The target is glutaredoxin: MSIRRSTSLQCENHSPDFEQETPSATKERIDALVKGNPVLLFMKGNKLFPQCGFSNTAVQILTTYNIDFETVDVLSDEAIRQGVKDYSQWPTIPQLYVAGEFVGGCDIMIEEYQNGNLAETIEKAKADMM

The starting binder is a nanobody: QLQLVETGGGLVKPGGSLRLSCVVSGFTITKYIMAWVRQAPGKELEWVSSIVVVLGTTYYEDSVKGRFTISTDNAKNTLYLQMSSLKPEDTAVYYCARMAEGDDGEYIAHWGQGTQVTVSS

Backbone model:
Amino acid sequence: MSIRRSTSLQCENHSPDFEQETPSATKERIDALVKGNPVLLFMKGNKLFPQCGFSNTAVQILTTYNIDFETVDVLSDEAIRQGVKDYSQWPTIPQLYVAGEFVGGCDIMIEEYQNGNLAETIEKAKADMM
Amino acid sequence: QLQLVETGGGLVKPGGSLRLSCVVSGFTITKYIMAWVRQAPGKELEWVSSIVVVLGTTYYEDSVKGRFTISTDNAKNTLYLQMSSLKPEDTAVYYCARMAEGDDGEYIAHWGQGTQVTVSS
Repeated sequence: MSIRRSTSLQCENHSPDFEQETPSATKERIDALVKGNPVLLFMKGNKLFPQCGFSNTAVQILTTYNIDFETVDVLSDEAIRQGVKDYSQWPTIPQLYVAGEFVGGCDIMIEEYQNGNLAETIEKAKADMM
Repeated sequence: QLQLVETGGGLVKPGGSLRLSCVVSGFTITKYIMAWVRQAPGKELEWVSSIVVVLGTTYYEDSVKGRFTISTDNAKNTLYLQMSSLKPEDTAVYYCARMAEGDDGEYIAHWGQGTQVTVSS
């Protein structure tokens, strides 16, 4: 953005008169995403362009199950990035939710992938959708 | 207790090869993203290669692609770095590392004592 110093335009964080979202509104958005998508991954980046190795690992694990899953790029939504840590009480990204329940981050996903429990959790969630 | 013990470094001529090994105890490498990092004299630490052990997915820094290969022997809980076509700029102490995700990006959760690689005529 090469525009400016010459008008308050600013491109600073300071777009004219917008309100920051409240923590309770952020929690409602996260809850809606979590409950509205049977398999949901909060991650850095998106499925095609993960922005970190842990987020990429999470995508690769889910891809082995040949399922549709939704992703939310927390790098494009700072309110969600911070709010999801409070929502799950888990301090890092990525975060996987299945059927509205928090499963874990990347380390938990690896463990649950290796022991077969993640496959079972996903199959139960798919069956409950029917 | 956690230990990562690197071996296999040494002096080698340009164009030569070395295989670094890292024997891990205290945790199971298949649960983690493991990496090799290096530090040349007077320089900052540089990431070299990573592997998502459970999936076998590998990543390489651009200057080592095609010359270095990261791998594991999961039964021995051991990480390897096969280095070929070595150049003087590969001279460094090489460390085996367990990676973790923090708020601001990836960081090294644990690393070993390092093994010296020297590439010299």

All structures and binding outcomes described here are computed, not measured in a laboratory. Residues are numbered sequentially along each chain, not by an antibody scheme.

The starting site centers on target Phe54, which is surrounded by binder Ile33, Met99, Glu101 and Glu106. The binder's CDR2 loop covers a helical surface formed by target Asn56, Thr57, Gln60, Ile61, Ile110, Tyr113 and Gln114, while CDR3 reaches the positively charged target residues Lys44, Arg81 and Lys85. Each variant carries swaps in the binder and is compared with the template, the best design so far.

## Variant 1: Leu55Ile

Leu55Ile changes a CDR2 leucine that rests against target Gln60, Ile61 and Tyr113. The variant scores below the template, and no reliable binding pose emerges. Both side chains are hydrophobic and equal in size, so shape probably matters here: isoleucine branches closer to the backbone.

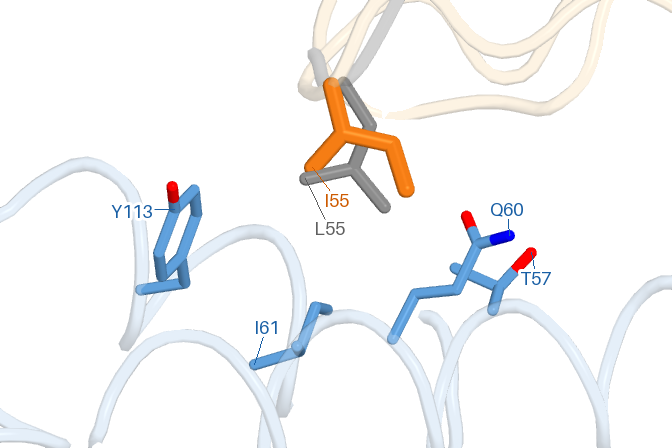
Leu55Ile is overlaid on the template pose near target Thr57, Gln60, Ile61 and Tyr113, with the old side chain gray, the new one orange and target residues blue. Only one of the repeated predictions is pictured each time, with dashes for its possible hydrogen bonds; the text follows the consensus of the predictions, so the two can differ.

## Variant 2: Positions 30, 33 and 52

Thr30Leu, Ile33Ala and Val52Tyr replace residues that, respectively, hydrogen-bond to target Gln114, touch target Phe54 and touch target Thr57. The combination is predicted to be deleterious, and its placement is uncertain. A lost hydroxyl, thinner cover over the target ring or crowding by tyrosine could each contribute.

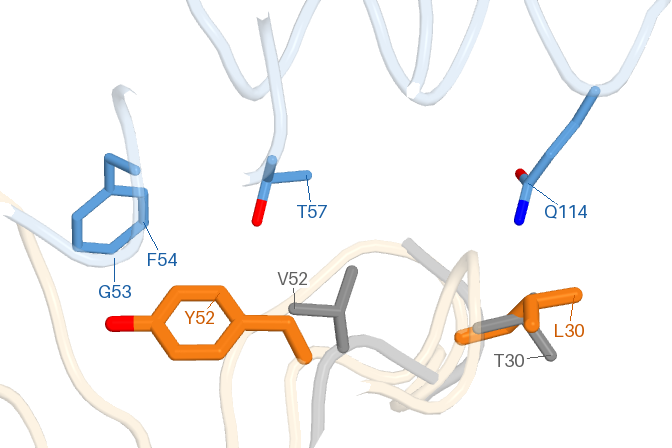
Val52Tyr and Thr30Leu are shown with target Phe54, Thr57 and Gln114.

## Variant 3: Positions 33, 54 and 102

The swaps are Ile33Leu, Val54Asn and Gly102Tyr. Binder Ile33 meets target Phe54, binder Val54 lies against target Ile110, Tyr113 and Gln114, and the glycine grazes target Lys44. By the model, this variant is less likely to bind. Its contacts are unresolved, but polar asparagine may be a poor match for valine's largely hydrophobic patch.

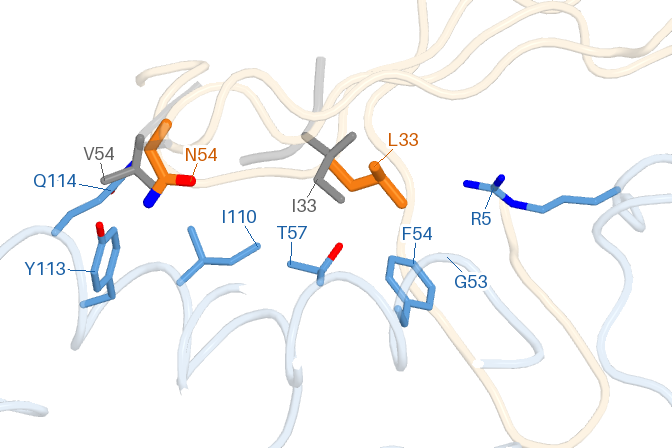
Val54Asn and Ile33Leu appear with target Phe54, Ile110, Tyr113 and Gln114.

## Variant 4: Positions 30, 103 and 107

Thr30Ser, Asp103Tyr and Tyr107Glu are made together. The threonine hydrogen-bonds to target Gln114, the aspartate pairs with target Lys85 and bonds through its backbone to target Arg81, and binder Tyr107 has no lasting partner. The variant scores far above the template and replaces it.

In a shifted pose, binder Ser30 still bonds to target Gln114, and Tyr103 lies on target Lys85 and Pro91. Binder Glu107 meets target Cys52 and Phe54 and bonds to the backbone of target Gly53. Binder Glu101 trades its salt bridge with target Lys44 for a bond to the backbone of target Cys106. A better-seated CDR3 probably explains the gain, although no swap is isolated.

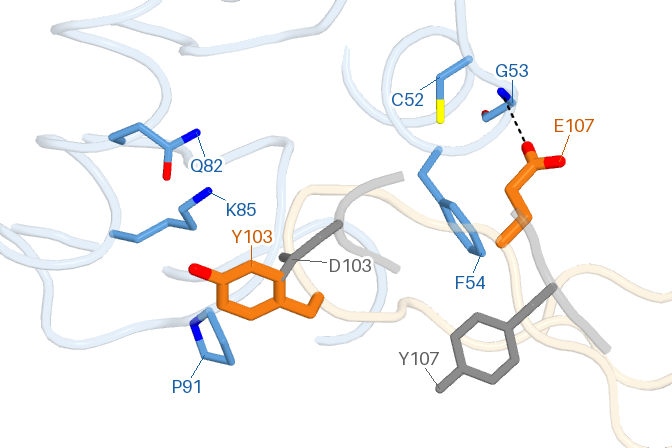
Asp103Tyr and Tyr107Glu are shown with target Cys52, Gly53, Phe54, Lys85 and Pro91.

## Variant 5: Positions 59, 103 and 104

This variant combines Tyr59Asn, Tyr103Glu and Asp104Val. Binder Tyr59 hydrogen-bonds to target Asn56 and Gln60, and Tyr103 covers target Lys85 and Pro91. Binder Asp104 forms salt bridges with target Arg81 and Lys85, while its backbone bonds to target Lys44 and Pro91. The result is computed to be highly unfavorable, with no dependable pose. Valine cannot pair with the basic patch, which is one plausible cause.

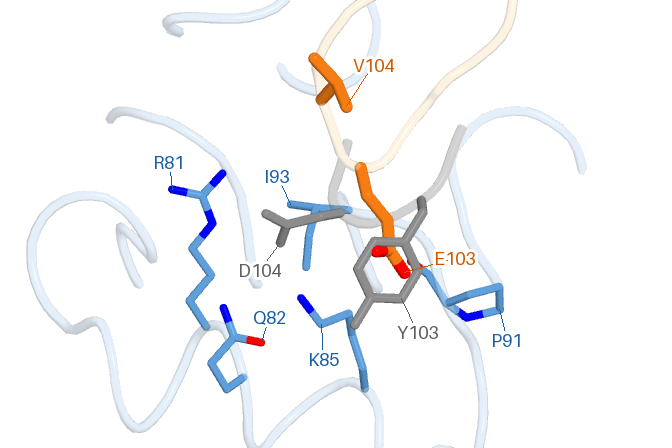
Asp104Val and Tyr103Glu are overlaid on the template pose beside target Arg81, Lys85 and Pro91.

## Variant 6: Positions 30, 54 and 104

Ser30Leu, Val54Leu and Asp104Tyr alter, in turn, the hydrogen bond to target Gln114, the packing around target Tyr113 and the salt bridges to target Arg81 and Lys85. A much weaker binder is expected, and the model cannot place it with confidence. Loss of the negative charge at binder position 104 is again a suspect, though the larger leucines may also fit badly.

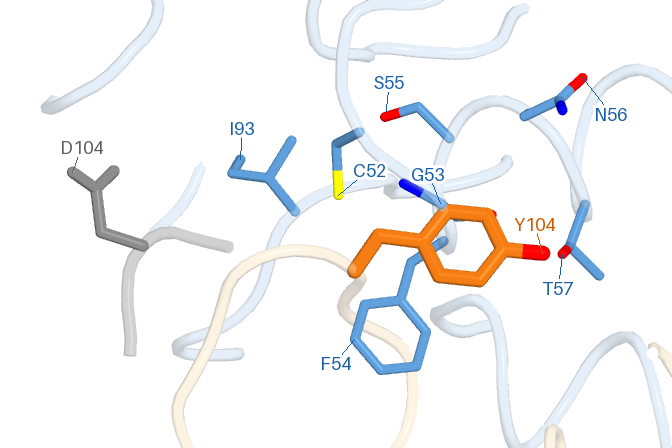
Asp104Tyr is overlaid on the template pose, with target Cys52 through Thr57 and Ile93 drawn.

## Variant 7: Positions 52, 59 and 107

Val52Ser, Tyr59Thr and Glu107Gln affect a valine touching target Thr57, a tyrosine bonded to target Asn56 and Gln60, and a glutamate bonded to the backbone of target Gly53. The variant scores far below the template and lacks a trustworthy pose. The smaller CDR2 residues may fall short of their partners, and neutral glutamine may accept a backbone hydrogen bond less well.

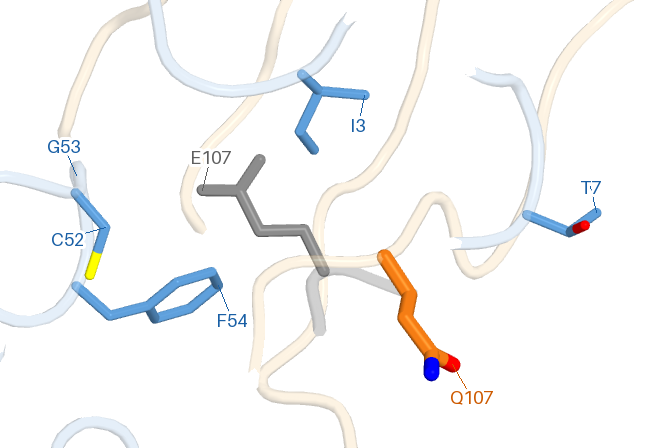
Glu107Gln appears with target Cys52, Gly53 and Phe54.

## Variant 8: Positions 52, 59 and 102

Val52Ala and Tyr59Ile revisit the CDR2 contacts with target Thr57, Asn56 and Gln60, while Gly102Tyr replaces a glycine brushing target Pro91 and Thr92. The set is predicted to be strongly deleterious. The pose moves, and although the alanine still reaches target Thr57, neither of the other new residues finds a steady partner. Bonds from binder Glu101 and Asp104 to the backbone of target Asp107 and Pro91 disappear, suggesting that lost hydrogen bonds outweigh new contacts elsewhere.

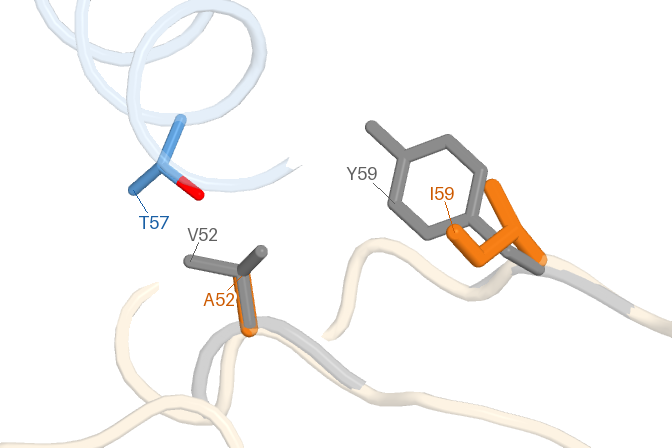
Tyr59Ile and Val52Ala are shown with target Thr57, with the old binder overlaid on the new pose.

## Variant 9: Positions 57 and 59

Thr57Leu and Tyr59Gln change CDR2 residues that both hydrogen-bond to target Gln60, with the tyrosine also bonding to target Asn56. The pair is computed to be favorable and enters the template. Binder Leu57 now rests on target Gln60, while Gln59 only skims target Asn56. Leucine packing may compensate for the lost bonds, but the contacts do not clearly explain the gain.

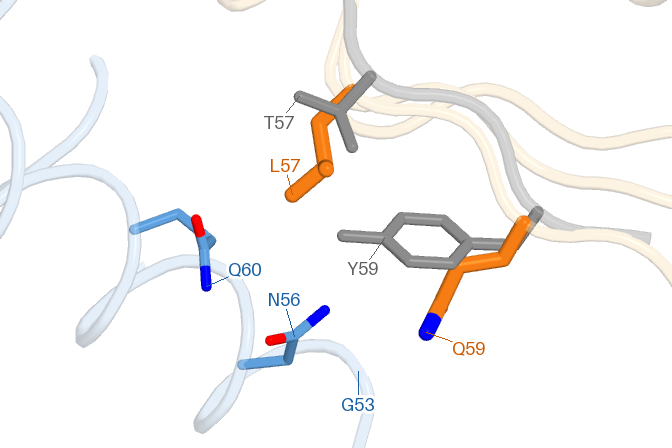
Tyr59Gln and Thr57Leu are shown with target Gly53, Asn56 and Gln60.

## Variant 10: Positions 57, 59 and 99

Leu57Thr and Gln59Tyr restore the earlier residues beside target Gln60 and Asn56, and Met99Glu replaces a methionine that now has no stable contact. By the model, the variant is much less likely to bind. The binder shifts, both restored residues bond to target Gln60, the tyrosine meets target Arg5, and the glutamate touches target Phe54. These contacts offer no clear explanation, though losing the leucine may matter.

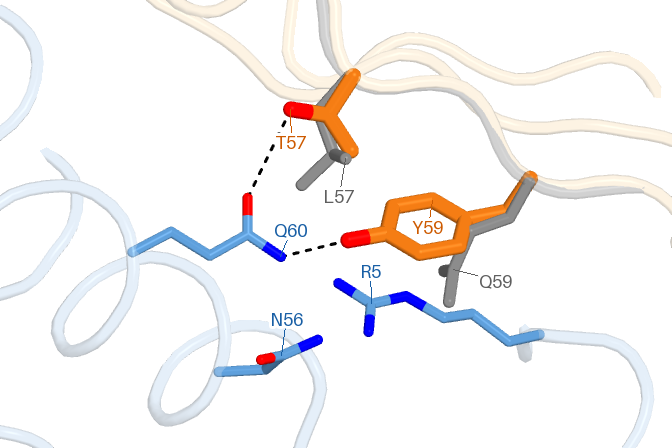
Gln59Tyr and Leu57Thr appear with target Arg5, Asn56 and Gln60, with the old binder overlaid on the new pose.

## Variant 11: Positions 31, 99 and 109

Lys31Leu, Met99Glu and Ala109Tyr replace a lysine that grazes target Ile110 and Gln114 and two CDR3 residues without steady partners. The variant is expected to be a stronger binder and becomes the template. Binder Leu31 contacts target Gln114, Glu99 touches target Phe54 and forms a salt bridge with target Arg5, and Tyr109 lies against target Ile3. Engaging the target's N-terminal segment from previously idle positions probably helps.

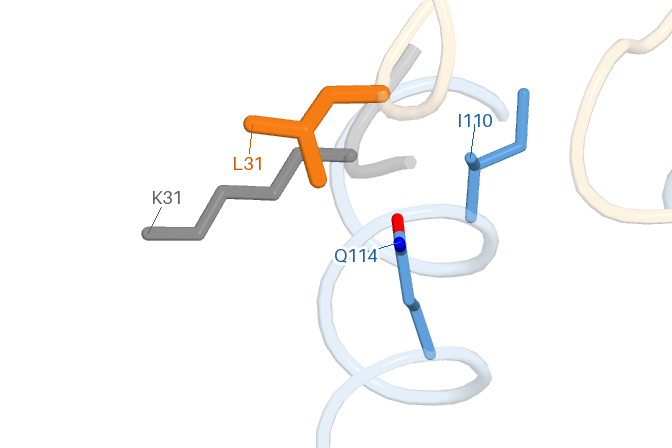
Lys31Leu is shown with target Ile110 and Gln114.

## Variant 12: Tyr109Glu

Tyr109Glu alone replaces the ring lying against target Ile3. It scores far below the template. The glutamate finds no lasting partner, and binder Leu31, Val52 and Glu99 lose their packing against target Gln114, Ile110 and Phe54, respectively. The tyrosine therefore seems to steady the wider interface in a way that a flexible, charged side chain cannot.

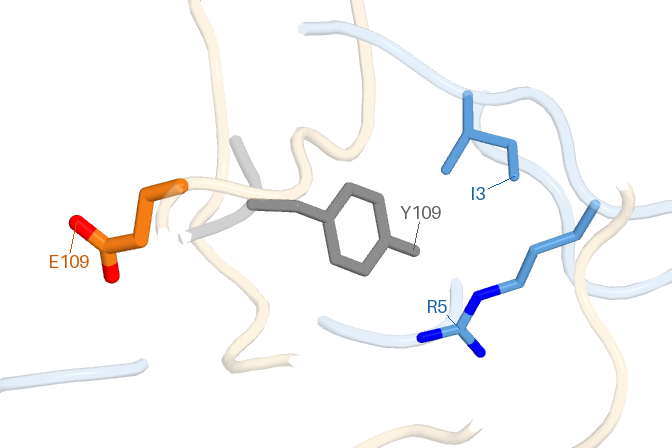
Tyr109Glu appears with target Ile3 and Arg5.

## Variant 13: Positions 30, 104 and 107

The swaps are Ser30Lys, Asp104Ser and Glu107Asp. The serine now only brushes target Gln114, the aspartate pairs with target Arg81 and Lys85, and the glutamate touches target Phe54 and pairs with target Arg5. The combination is computed to be very unfavorable, leaving the pose undetermined. Removing one acid and shortening another could disrupt salt bridges at both basic sites.

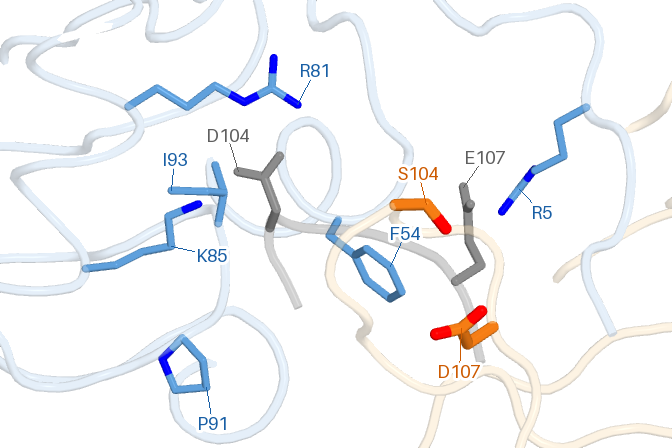
Asp104Ser and Glu107Asp are overlaid on the template pose near target Arg5, Phe54, Arg81 and Lys85.

## Variant 14: Positions 100 to 102

Ala100Met, Glu101Trp and Gly102Ile enlarge consecutive CDR3 residues. The alanine and glycine make only glancing contact, whereas the glutamate touches target Phe54 and Thr92 and bonds to the backbone of target Cys106 and Asp107. The variant is expected to be a far weaker binder. No reliable pose is found, perhaps because the added bulk distorts the loop and tryptophan cannot reproduce the carboxylate's bonds.

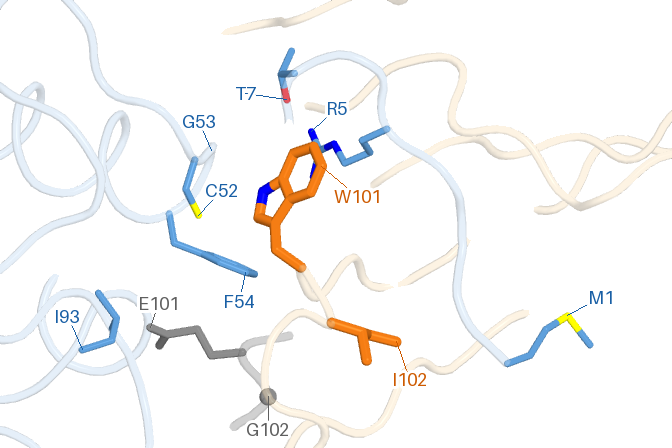
Glu101Trp and Gly102Ile are overlaid on the template pose, with target Arg5, Cys52, Phe54 and Ile93 drawn.

## Variant 15: Positions 102 and 109

Gly102Phe and Tyr109Trp replace the glycine beside target Pro91 and Thr92 and the tyrosine on target Ile3. The pair is predicted to be highly deleterious, and the contacts cannot be assigned. Every variant replacing this glycine has lost ground, hinting that the loop needs its small size or flexibility, but other swaps always accompany it.

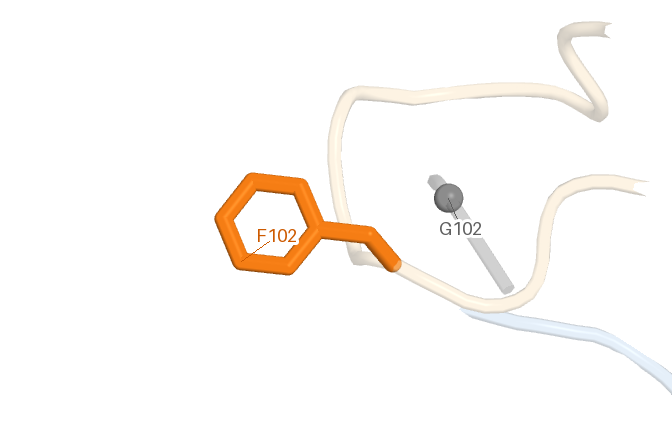
Gly102Phe is shown with no target residue close enough to draw.

## Variant 16: Gln59Tyr

Gln59Tyr changes a glutamine in faint contact with target Arg5 and Gly53. The swap is predicted to be beneficial and is kept. The tyrosine settles against target Leu9, Gly53 and Asn56 and hydrogen-bonds to target Gly53, Asn56 and Thr57. Its ring and hydroxyl appear to suit this mixed surface. The same swap is part of low-scoring variant 10, so its value may depend on neighbors such as binder Leu57.

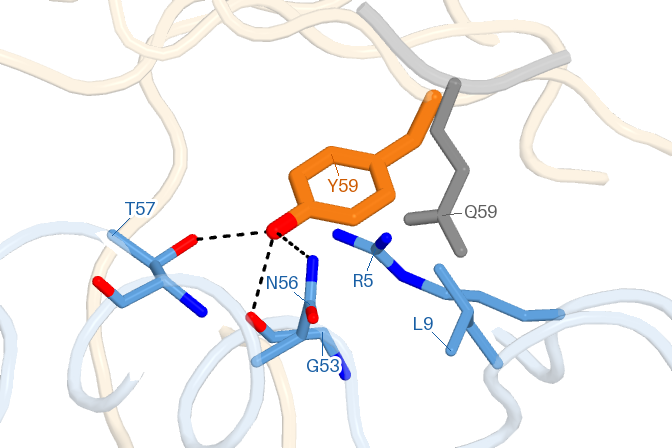
Gln59Tyr appears with target Arg5, Leu9, Gly53, Asn56 and Thr57.

## Variant 17: Positions 99, 108 and 109

Glu99Arg, Ile108Tyr and Tyr109Ala replace a glutamate paired with target Arg5, an isoleucine without steady contact, and a tyrosine that touches target Ile3 and bonds to target Arg5. The model rates the variant far less likely to bind and gives it no firm placement. Repulsion between the arginines and loss of the ring at binder position 109 are both plausible causes.

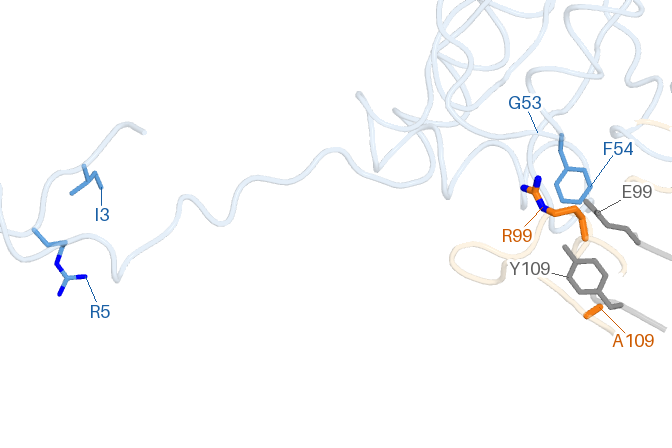
Glu99Arg and Tyr109Ala are shown with target Ile3, Arg5, Gly53 and Phe54.

## Variant 18: Positions 57, 100 and 101

Leu57Thr, Ala100Leu and Glu101Ser change a leucine on target Thr57 and Gln60, an alanine grazing target Phe54 and Asp107, and the glutamate bonded to the backbone of target Cys106 and Asp107. The variant scores below the template. The threonine bonds to target Gln60, and the new leucine adds no real contact. The serine still touches target Phe54 but loses the bonds to the target backbone, which may cost more than is gained by removing a like charge near target Asp107.

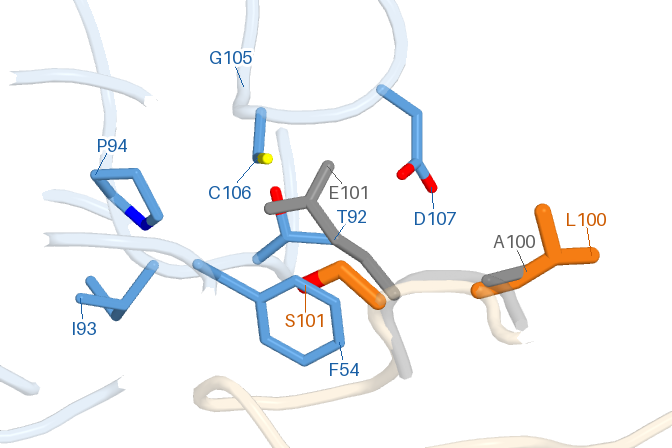
Glu101Ser and Ala100Leu appear with target Phe54, Thr92, Cys106 and Asp107.

## The resulting design

The best design is variant 16: QLQLVETGGGLVKPGGSLRLSCVVSGFTISLYIMAWVRQAPGKELEWVSSIVVVLGLTYYEDSVKGRFTISTDNAKNTLYLQMSSLKPEDTAVYYCAREAEGYDGEEIYHWGQGTQVTVSS

It carries Thr30Ser, Lys31Leu, Thr57Leu, Met99Glu, Asp103Tyr, Tyr107Glu and Ala109Tyr, with binder position 59 back at its original tyrosine. It scores far above the start, and its interface is predicted with confidence.

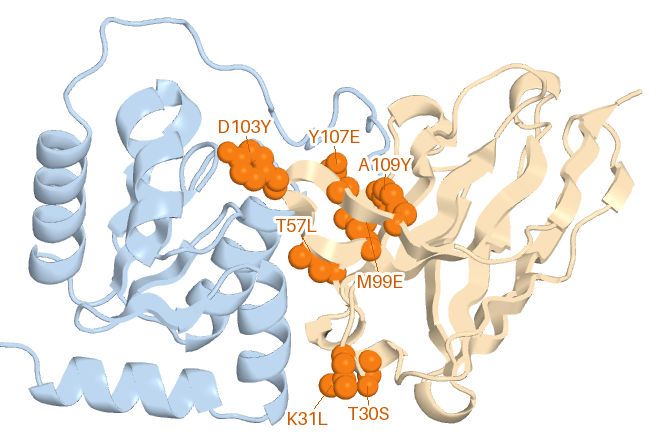
The final complex shows the target in pale blue, the binder in pale orange and the side chains that differ from the start as orange spheres.

The predictions favor an acidic CDR3 in which charges have specific partners. Binder Glu99 and Glu107 pair with target Arg5 while flanking target Phe54, binder Asp104 pairs with target Arg81 and Lys85, and binder Glu101 bonds to the backbone of target Cys106 and Asp107. Tyrosines are favored at binder position 59, beside target Gly53 and Asn56, and at position 109, on target Ile3. Single swaps support both, whereas binder Tyr103, on target Lys85 and Pro91, is supported only in combination.

Aliphatic residues at binder positions 31, 33, 52, 54, 55 and 57 cover the target's helices, with leucine preferred to isoleucine at 55. The predictions disfavor glutamate at binder position 109 and, on the less direct evidence of combined swaps, bulky replacements for binder Gly102, polar residues in the hydrophobic part of CDR2, and removing, shortening or reversing the charge of the partnered CDR3 acids.